# Designing a nanobody against a Ruminococcus transcriptional regulator

The target, a transcriptional regulator from Ruminococcus: MVRLKELNPEPIRQCTIIKQKGRCSPVEVESLEVEWIAVLDRFNKLNARYKVEGLPRPEFMLLHLIAKSPSGAVKISELAAALEVTTPAVSKLLKSLEEKCAVSRVSDITDRRITYITMTKAGRQLYDRALQARRRIGLSVMERIGEQAYKQLFEQMQILYQAFEDALTDQDSDI

The starting nanobody, numbered sequentially along its chain: DVQLQASGGGSVQAGGSLRLSCVASQNIDEFFWMGWYRQVPGSQRERVALIAGTTTNYAGSVEGRFTISRDNAKNSIYLQMNNLKPEDSAVYYCRAKNFWDYWGQGTQVTVSS

Computed backbone of the complex, before any changes:
Amino acid sequence: MVRLKELNPEPIRQCTIIKQKGRCSPVEVESLEVEWIAVLDRFNKLNARYKVEGLPRPEFMLLHLIAKSPSGAVKISELAAALEVTTPAVSKLLKSLEEKCAVSRVSDITDRRITYITMTKAGRQLYDRALQARRRIGLSVMERIGEQAYKQLFEQMQILYQAFEDALTDQDSDI
Amino acid sequence: DVQLQASGGGSVQAGGSLRLSCVASQNIDEFFWMGWYRQVPGSQRERVALIAGTTTNYAGSVEGRFTISRDNAKNSIYLQMNNLKPEDSAVYYCRAKNFWDYWGQGTQVTVSS
């Protein structure tokens, strides 16, 4: 009595297995993207609520980029490019980190319009504590869901991000 | 500074095969992912295949015909292209991403009918 193979020959098993518990049908495939957005929103709220070592995620990432730089001194424009945000957004993060005494601005010797950002000794200590705390959290999560599942999730999220970026870029170009 | 060098392009008859290579100047374990994009003149670059760790992803138009792989010892990724079609003709670019975005020089693939 089922004629699904003729109408939809291959993906029925994926939808039926994962979403047939009264939450999914072929008509409801579009609602999966709304649920995905809601999951991302809940993760963002979780990260905002639990600041590891008092250091919000964007500030941690900025320190991480400085720590990973070859010279330990990074231009604001380079930080903005790496974080994929505007230079004013980087400046707001830097102001917060300066209030924590975590970073310093250093003008270029020959062109004072060029400003480099470096991590202070206090900033290095804060970053190292935050990094270690984040590693402990990551290990705890990995133990709860399994190492291979955790690694594969990271790999799939990288691919998913790129698929979203490509799709959004294509829609923007169609204007 | 990271360099990506793509090679292996060329001309082939429809139904033929080619293998592209991309060699990175640094350890490819340090990238979040690497992949292949292609561009036909007058169009935007489009994704062909990505590899993140052991996970692969393909554009629908090439799935089942193309295979991406990596060799960490050689700091390389590859694209095996089988059953080539004229619409696969393009310049193929290697891309690598960490917090920074790196592109290689293109290699031309031409498939004649």

Every structure here is computed rather than measured, as is every gain, loss or tie.

## Candidate 1

Q: What does L50I, in the binder's CDR2, do?

A: Predicted affinity is about the same. Leucine and isoleucine are equal in size, and both rest against the target's Q162, so moving the branch seems to matter little. The starting design remains the incumbent.

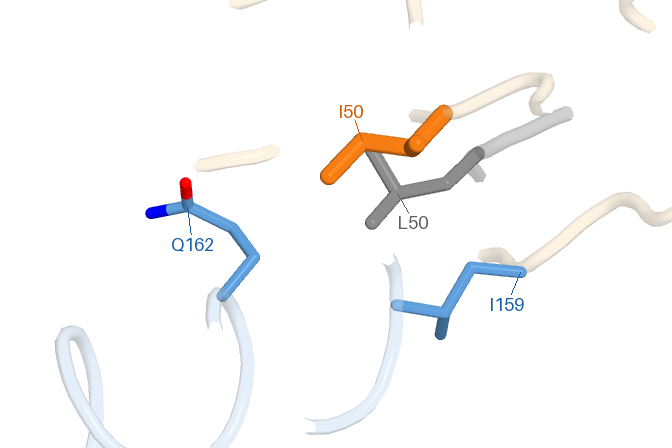
L50I beside target I159 and Q162, with the old side chain gray, the new one orange and the target's residues blue. These views use one predicted model apiece and draw its polar contacts as dashes; the text follows the consensus of the predictions, so the two can differ.

## Candidate 2

Q: How do G53H and T55K fare together in CDR2?

A: They bring a predicted loss. In the incumbent, G53 grazes target E155, while T55 hydrogen-bonds to E155 and lies against Q156 and I159. The candidate cannot be placed reliably on the target, so there are no new contacts to explain the result. Both edits are dropped.

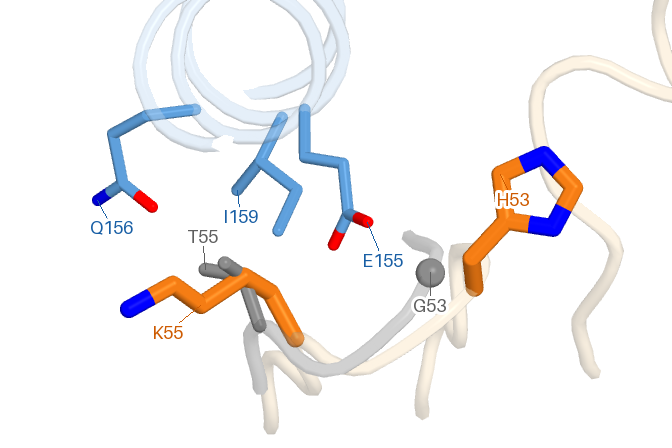
G53H and T55K, with target E155, Q156 and I159.

## Candidate 3

Q: What happens with T54K and N57Y, also in CDR2?

A: Predicted affinity is higher, and this becomes the incumbent. N57 touched only target I159, whereas tyrosine also reaches A163 and D166 and hydrogen-bonds to the latter. K54 keeps the backbone bond to target E155 but loses threonine's side-chain bond, and binder T55 loses its bonds to E155.

Elsewhere, binder F32 meets target F154, and framework residue R47 gains a hydrogen bond to target Q162 and a salt bridge to E165. Tyrosine's reach is a plausible contributor, though the credit belongs to the pair.

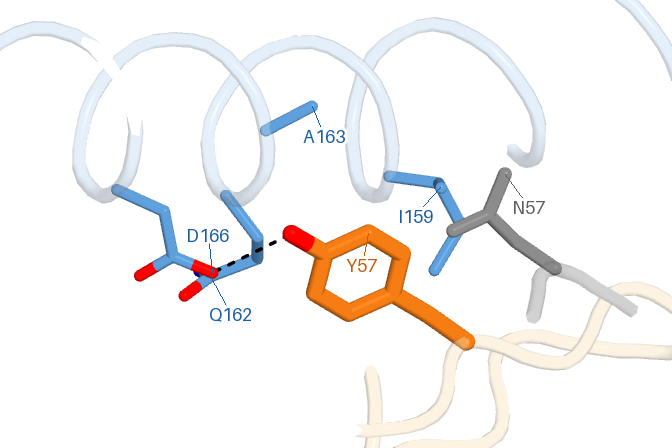
N57Y, with target I159, Q162, A163 and D166.

## Candidate 4

Q: What about T55N in CDR2 with F99R in CDR3?

A: The result is a large predicted loss. F99 lay against target M61, H64 and L65; arginine leaves that largely nonpolar patch and touches only K68, a like charge. The neighboring binder W100 loses target L65 and V74. N55 only brushes the surface where threonine bonded to target Q156 and touched I159. Either edit could be responsible, and neither is kept.

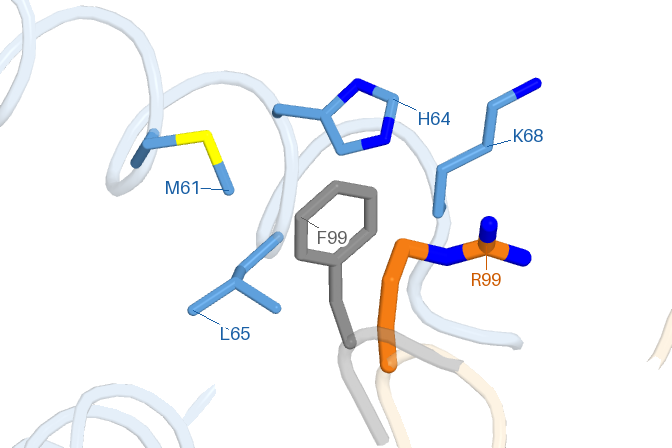
F99R, with target M61, H64, L65 and K68.

## Candidate 5

Q: And F99V on its own?

A: This is a predicted gain. Valine gives up target M61, keeps H64 and L65, and adds K68. Binder W100 also reaches K68, and binder T55 regains a hydrogen bond to target E155. A compact nonpolar side chain may let CDR3 settle more comfortably than the ring does. V99 joins the incumbent.

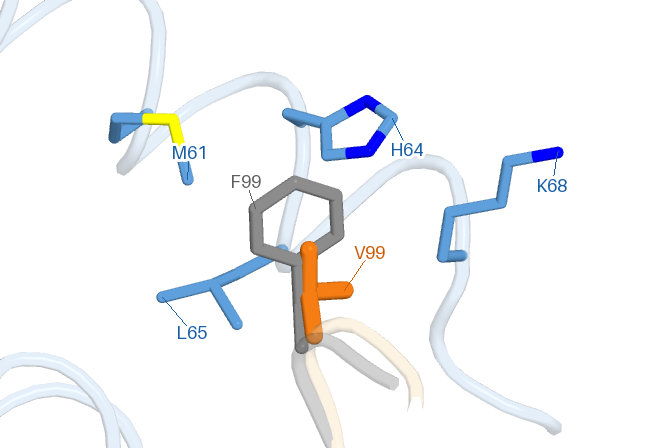
F99V, with target M61, H64, L65 and K68.

## Candidate 6

Q: Back in CDR2, what does L50V do?

A: Predicted affinity rises, and V50 is carried forward. Valine touches target Q162 just as leucine did, so the contacts do not explain the gain. Since isoleucine made little difference in an earlier background, smaller size may matter more than branching.

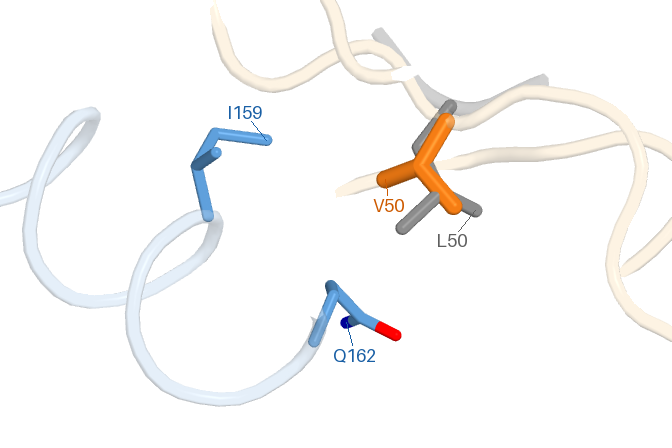
L50V, with target I159 and Q162.

## Candidate 7

Q: How does the incumbent respond to A52Y and K54N in CDR2?

A: Predicted affinity is much lower. A52 sat against target E155 and Q158. Tyrosine leaves E155, keeps Q158 and hydrogen-bonds to Q162, but binder W33 loses both Q158 and Q162, and binder F32 loses target F154. Position 54 only skims E155 with either residue. The new ring may be crowding out its neighbors, although K54N could contribute. The incumbent stands.

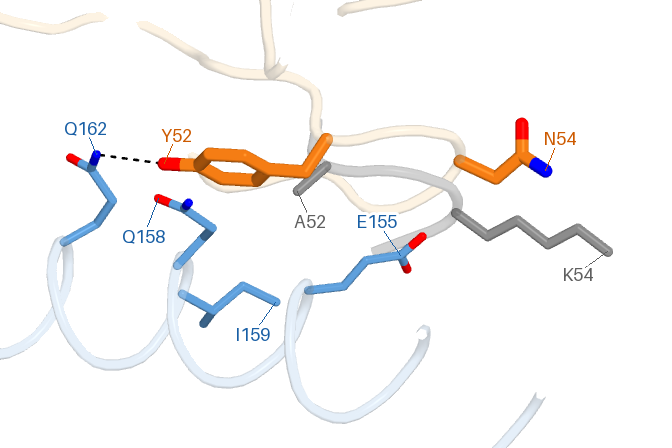
A52Y and K54N, with target E155, Q158, I159 and Q162.

## Candidate 8

Q: What comes of Y57R in CDR2 with W100F in CDR3?

A: A large predicted loss follows, and both edits are discarded. In the incumbent, Y57 spans target I159, Q162, A163 and D166. W100 lies among target L65, K68, S69, V74, E78 and A82 and hydrogen-bonds to the backbone of L65, which phenylalanine's ring cannot do. No trustworthy arrangement emerges for this complex, so what the new residues touch is unknown.

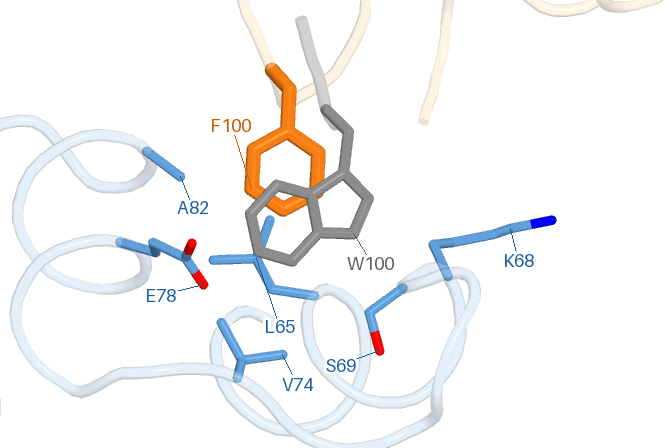
W100F, with target L65, K68, S69, V74, E78 and A82.

## Candidate 9

Q: What does A52I do by itself?

A: Predicted affinity is lower. Isoleucine keeps alanine's contacts with target E155 and Q158 and adds I159, and binder R47 gains a bond to the backbone of target Q162. Yet binder W33 loses Q162, as it did alongside Y52. Bulk at 52 seems to come at W33's expense, despite the added contacts. Alanine stays.

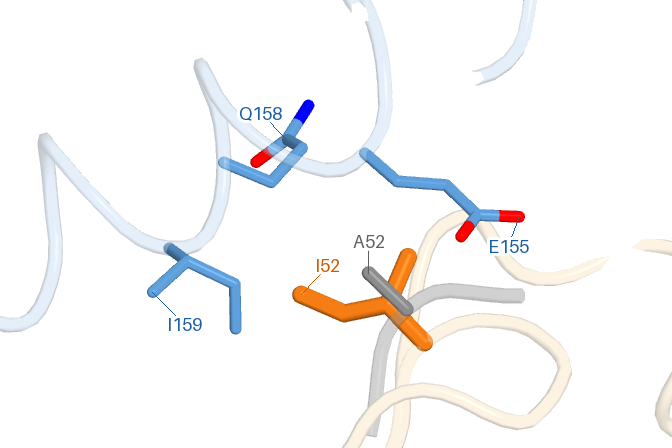
A52I, with target E155, Q158 and I159.

## Candidate 10

Q: What is the effect of W100M in CDR3?

A: Predicted affinity falls steeply. Methionine retains only target L65, without the backbone hydrogen bond, and loses K68, S69, V74, E78 and A82. Binder A52 also shifts from target Q158 to I159. This lone edit suggests that a nonpolar chain is not enough: the site appears to need tryptophan's broad ring and perhaps its NH donor. The incumbent keeps W100.

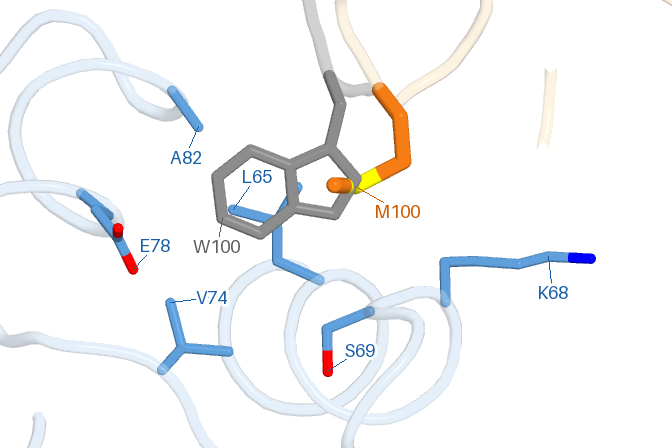
W100M, with target L65, K68, S69, V74, E78 and A82.

## Candidate 11

Q: Where do F32L in CDR1 and T55R in CDR2 leave the design?

A: Predicted affinity is essentially unchanged. Leucine touches target F154 as phenylalanine did. Arginine trades threonine's hydrogen bond to target E155 for one to Q156 and lies along E155 and I159, while binder A52 loses E155. Both edits may be tolerated, or their effects may cancel. The incumbent is retained.

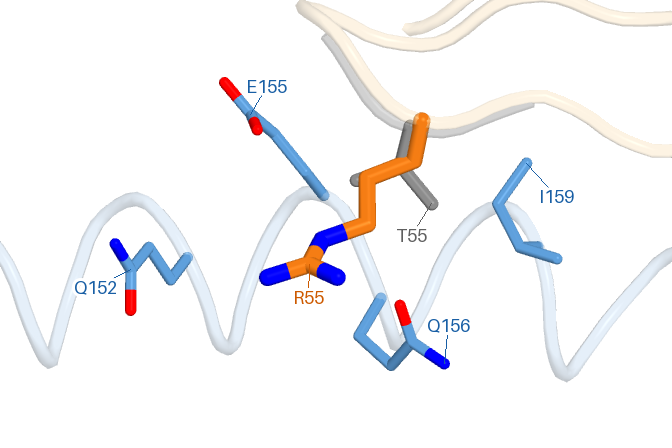
T55R, with target Q152, E155, Q156 and I159.

## Candidate 12

Q: What if G53K is combined with Y57N, the starting residue at that CDR2 position?

A: The predicted loss is large. K53, like glycine, hardly meets target E155. Asparagine keeps target I159 but gives up Q162, A163 and D166, including the hydrogen bond. Binder R47 loses target Q162 and its salt bridge to E165.

New contacts from binder Y37, R47 and T55, to target Q162, D166 and E155 respectively, do not compensate. This partly reverses candidate 3 and suggests that Y57 supports R47, though G53K clouds the comparison. Neither edit is kept.

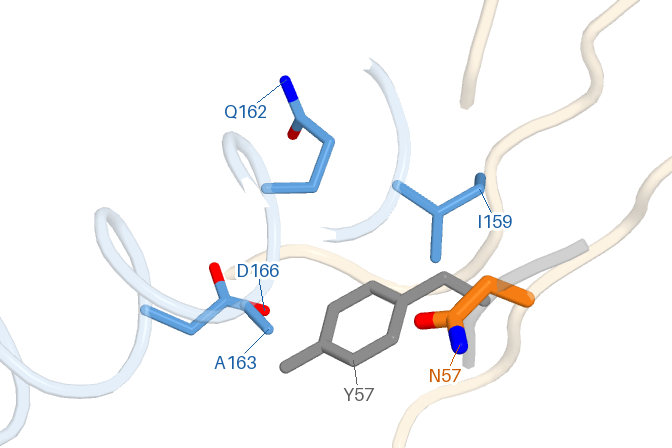
Y57N, with target I159, Q162, A163 and D166.

## Candidate 13

Q: How does F32L fare when paired with Y57R?

A: Predicted affinity is far lower. L32 again touches target F154. R57 keeps target I159 and A163 and forms a salt bridge with D166, but it loses Q162, and binder R47 loses its hydrogen bond there. Binder V50 picks up target I159.

Because F32L was part of a neutral pair, suspicion falls on Y57R. An exposed salt bridge may be a poor substitute for a flat ring lying along the helix. The incumbent is unchanged.

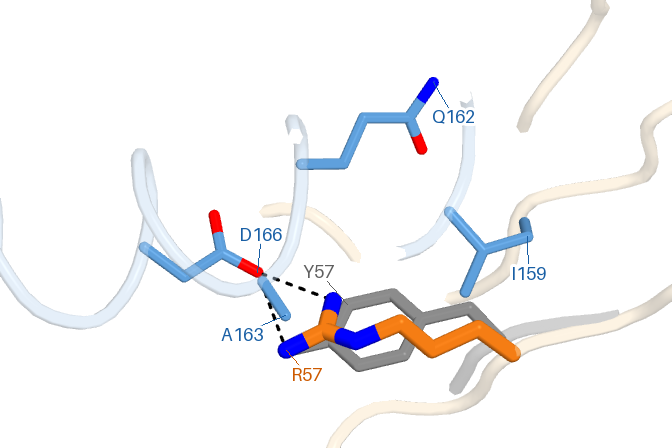
Y57R, with target I159, Q162, A163 and D166.

## Candidate 14

Q: What do W33L in CDR1 and V99Y in CDR3 produce?

A: They produce a predicted loss and are set aside. W33 rested on target Q158 and Q162, which the smaller leucine scarcely reaches, and binder V50 loses Q162 too. Tyrosine at 99 keeps target H64 and gains M61 but gives up valine's L65 and K68. This fits the earlier preference for valine over a ring, although W33L could account for the loss too.

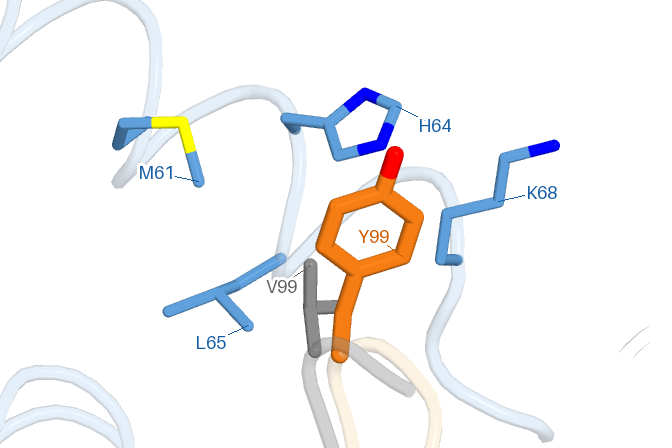
V99Y, with target M61, H64, L65 and K68.

## Candidate 15

Q: What is the outcome of T55S in CDR2 with N98S in CDR3?

A: Predicted affinity is higher, making this the incumbent. S55 stays against target I159 and hydrogen-bonds to Q156, where threonine bonded to E155. Neither residue at 98 makes a lasting contact with the target. Serine's smaller hydroxyl side chain may fit better at 55, or S98 may influence the loop's shape; the pair does not separate these possibilities.

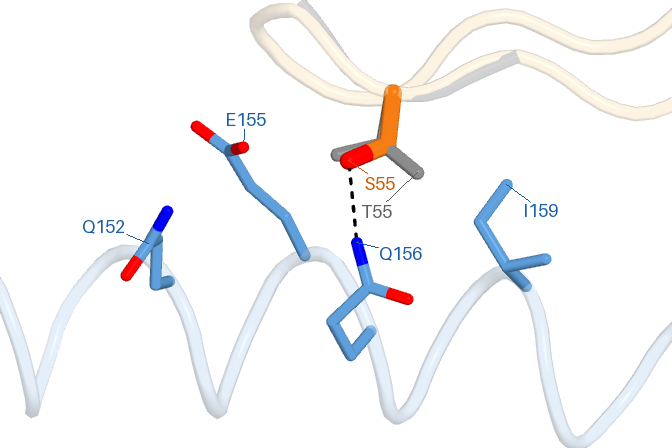
T55S, with target Q152, E155, Q156 and I159.

## Candidate 16

Q: What follows from S55V in CDR2 with Y102W in CDR3?

A: Predicted affinity drops sharply. Valine touches target Q156 and I159 but has no hydroxyl to keep serine's bond to Q156. W102 reaches P70 in a target loop, whereas tyrosine had no consistent contact. The missing bond is a plausible cost, but the larger ring might also disturb CDR3. Both edits are dropped.

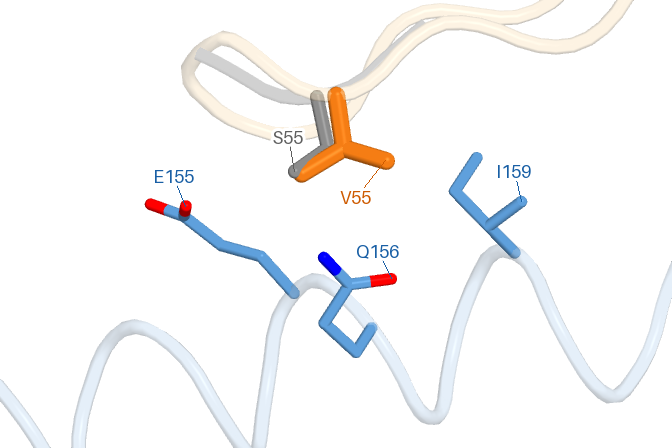
S55V, with target E155, Q156 and I159.

## What this target wants from a binder

The best design is candidate 15, carrying L50V, T54K, T55S, N57Y, N98S and F99V. Its predicted affinity is much higher than the starting design's, and its interface is modelled with confidence.

Final sequence: DVQLQASGGGSVQAGGSLRLSCVASQNIDEFFWMGWYRQVPGSQRERVAVIAGKSTYYAGSVEGRFTISRDNAKNSIYLQMNNLKPEDSAVYYCRAKSVWDYWGQGTQVTVSS

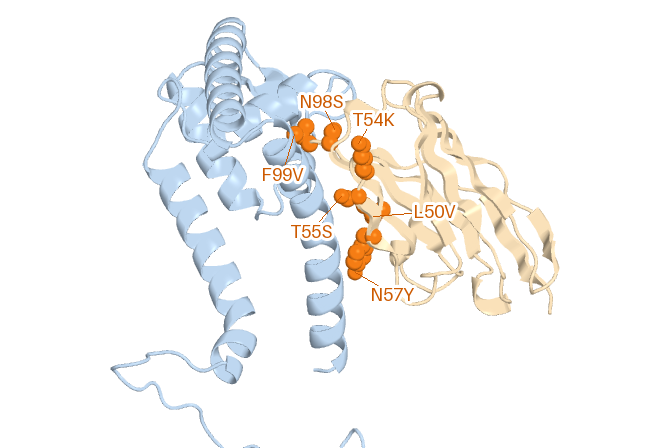
The whole final complex, with the target pale blue, the binder pale orange and the side chains that differ from the start as orange spheres.

The predictions favor large aromatic residues in two regions of the binder. In CDR3, W100 covers the target surface from L65 to A82 and bonds to the L65 backbone. In CDR2, Y57 lies along the target helix from I159 to D166, while nearby R47 bonds to Q162 and pairs with the acidic E165 and D166. The evidence is cleanest for W100, since position 57 never changes alone.

Around these, the predictions favor compact nonpolar side chains: V99 against target H64, L65 and K68, V50 against Q162, and A52 against Q158. A small residue at 52 appears to leave room for binder W33 on Q158 and Q162.

More tentatively, they favor a residue at binder position 55 that can hydrogen-bond to target E155 or Q156, as serine, threonine and arginine do. Binder K54 holds E155 through its backbone, and position 32 meets target F154 with either phenylalanine or leucine.

The predictions argue against replacing W100 or Y57, adding bulk at 52, or putting a large or charged residue at 99. They also warn against judging an edit by a newly formed contact, since several candidates gain a hydrogen bond or salt bridge and still lose predicted affinity.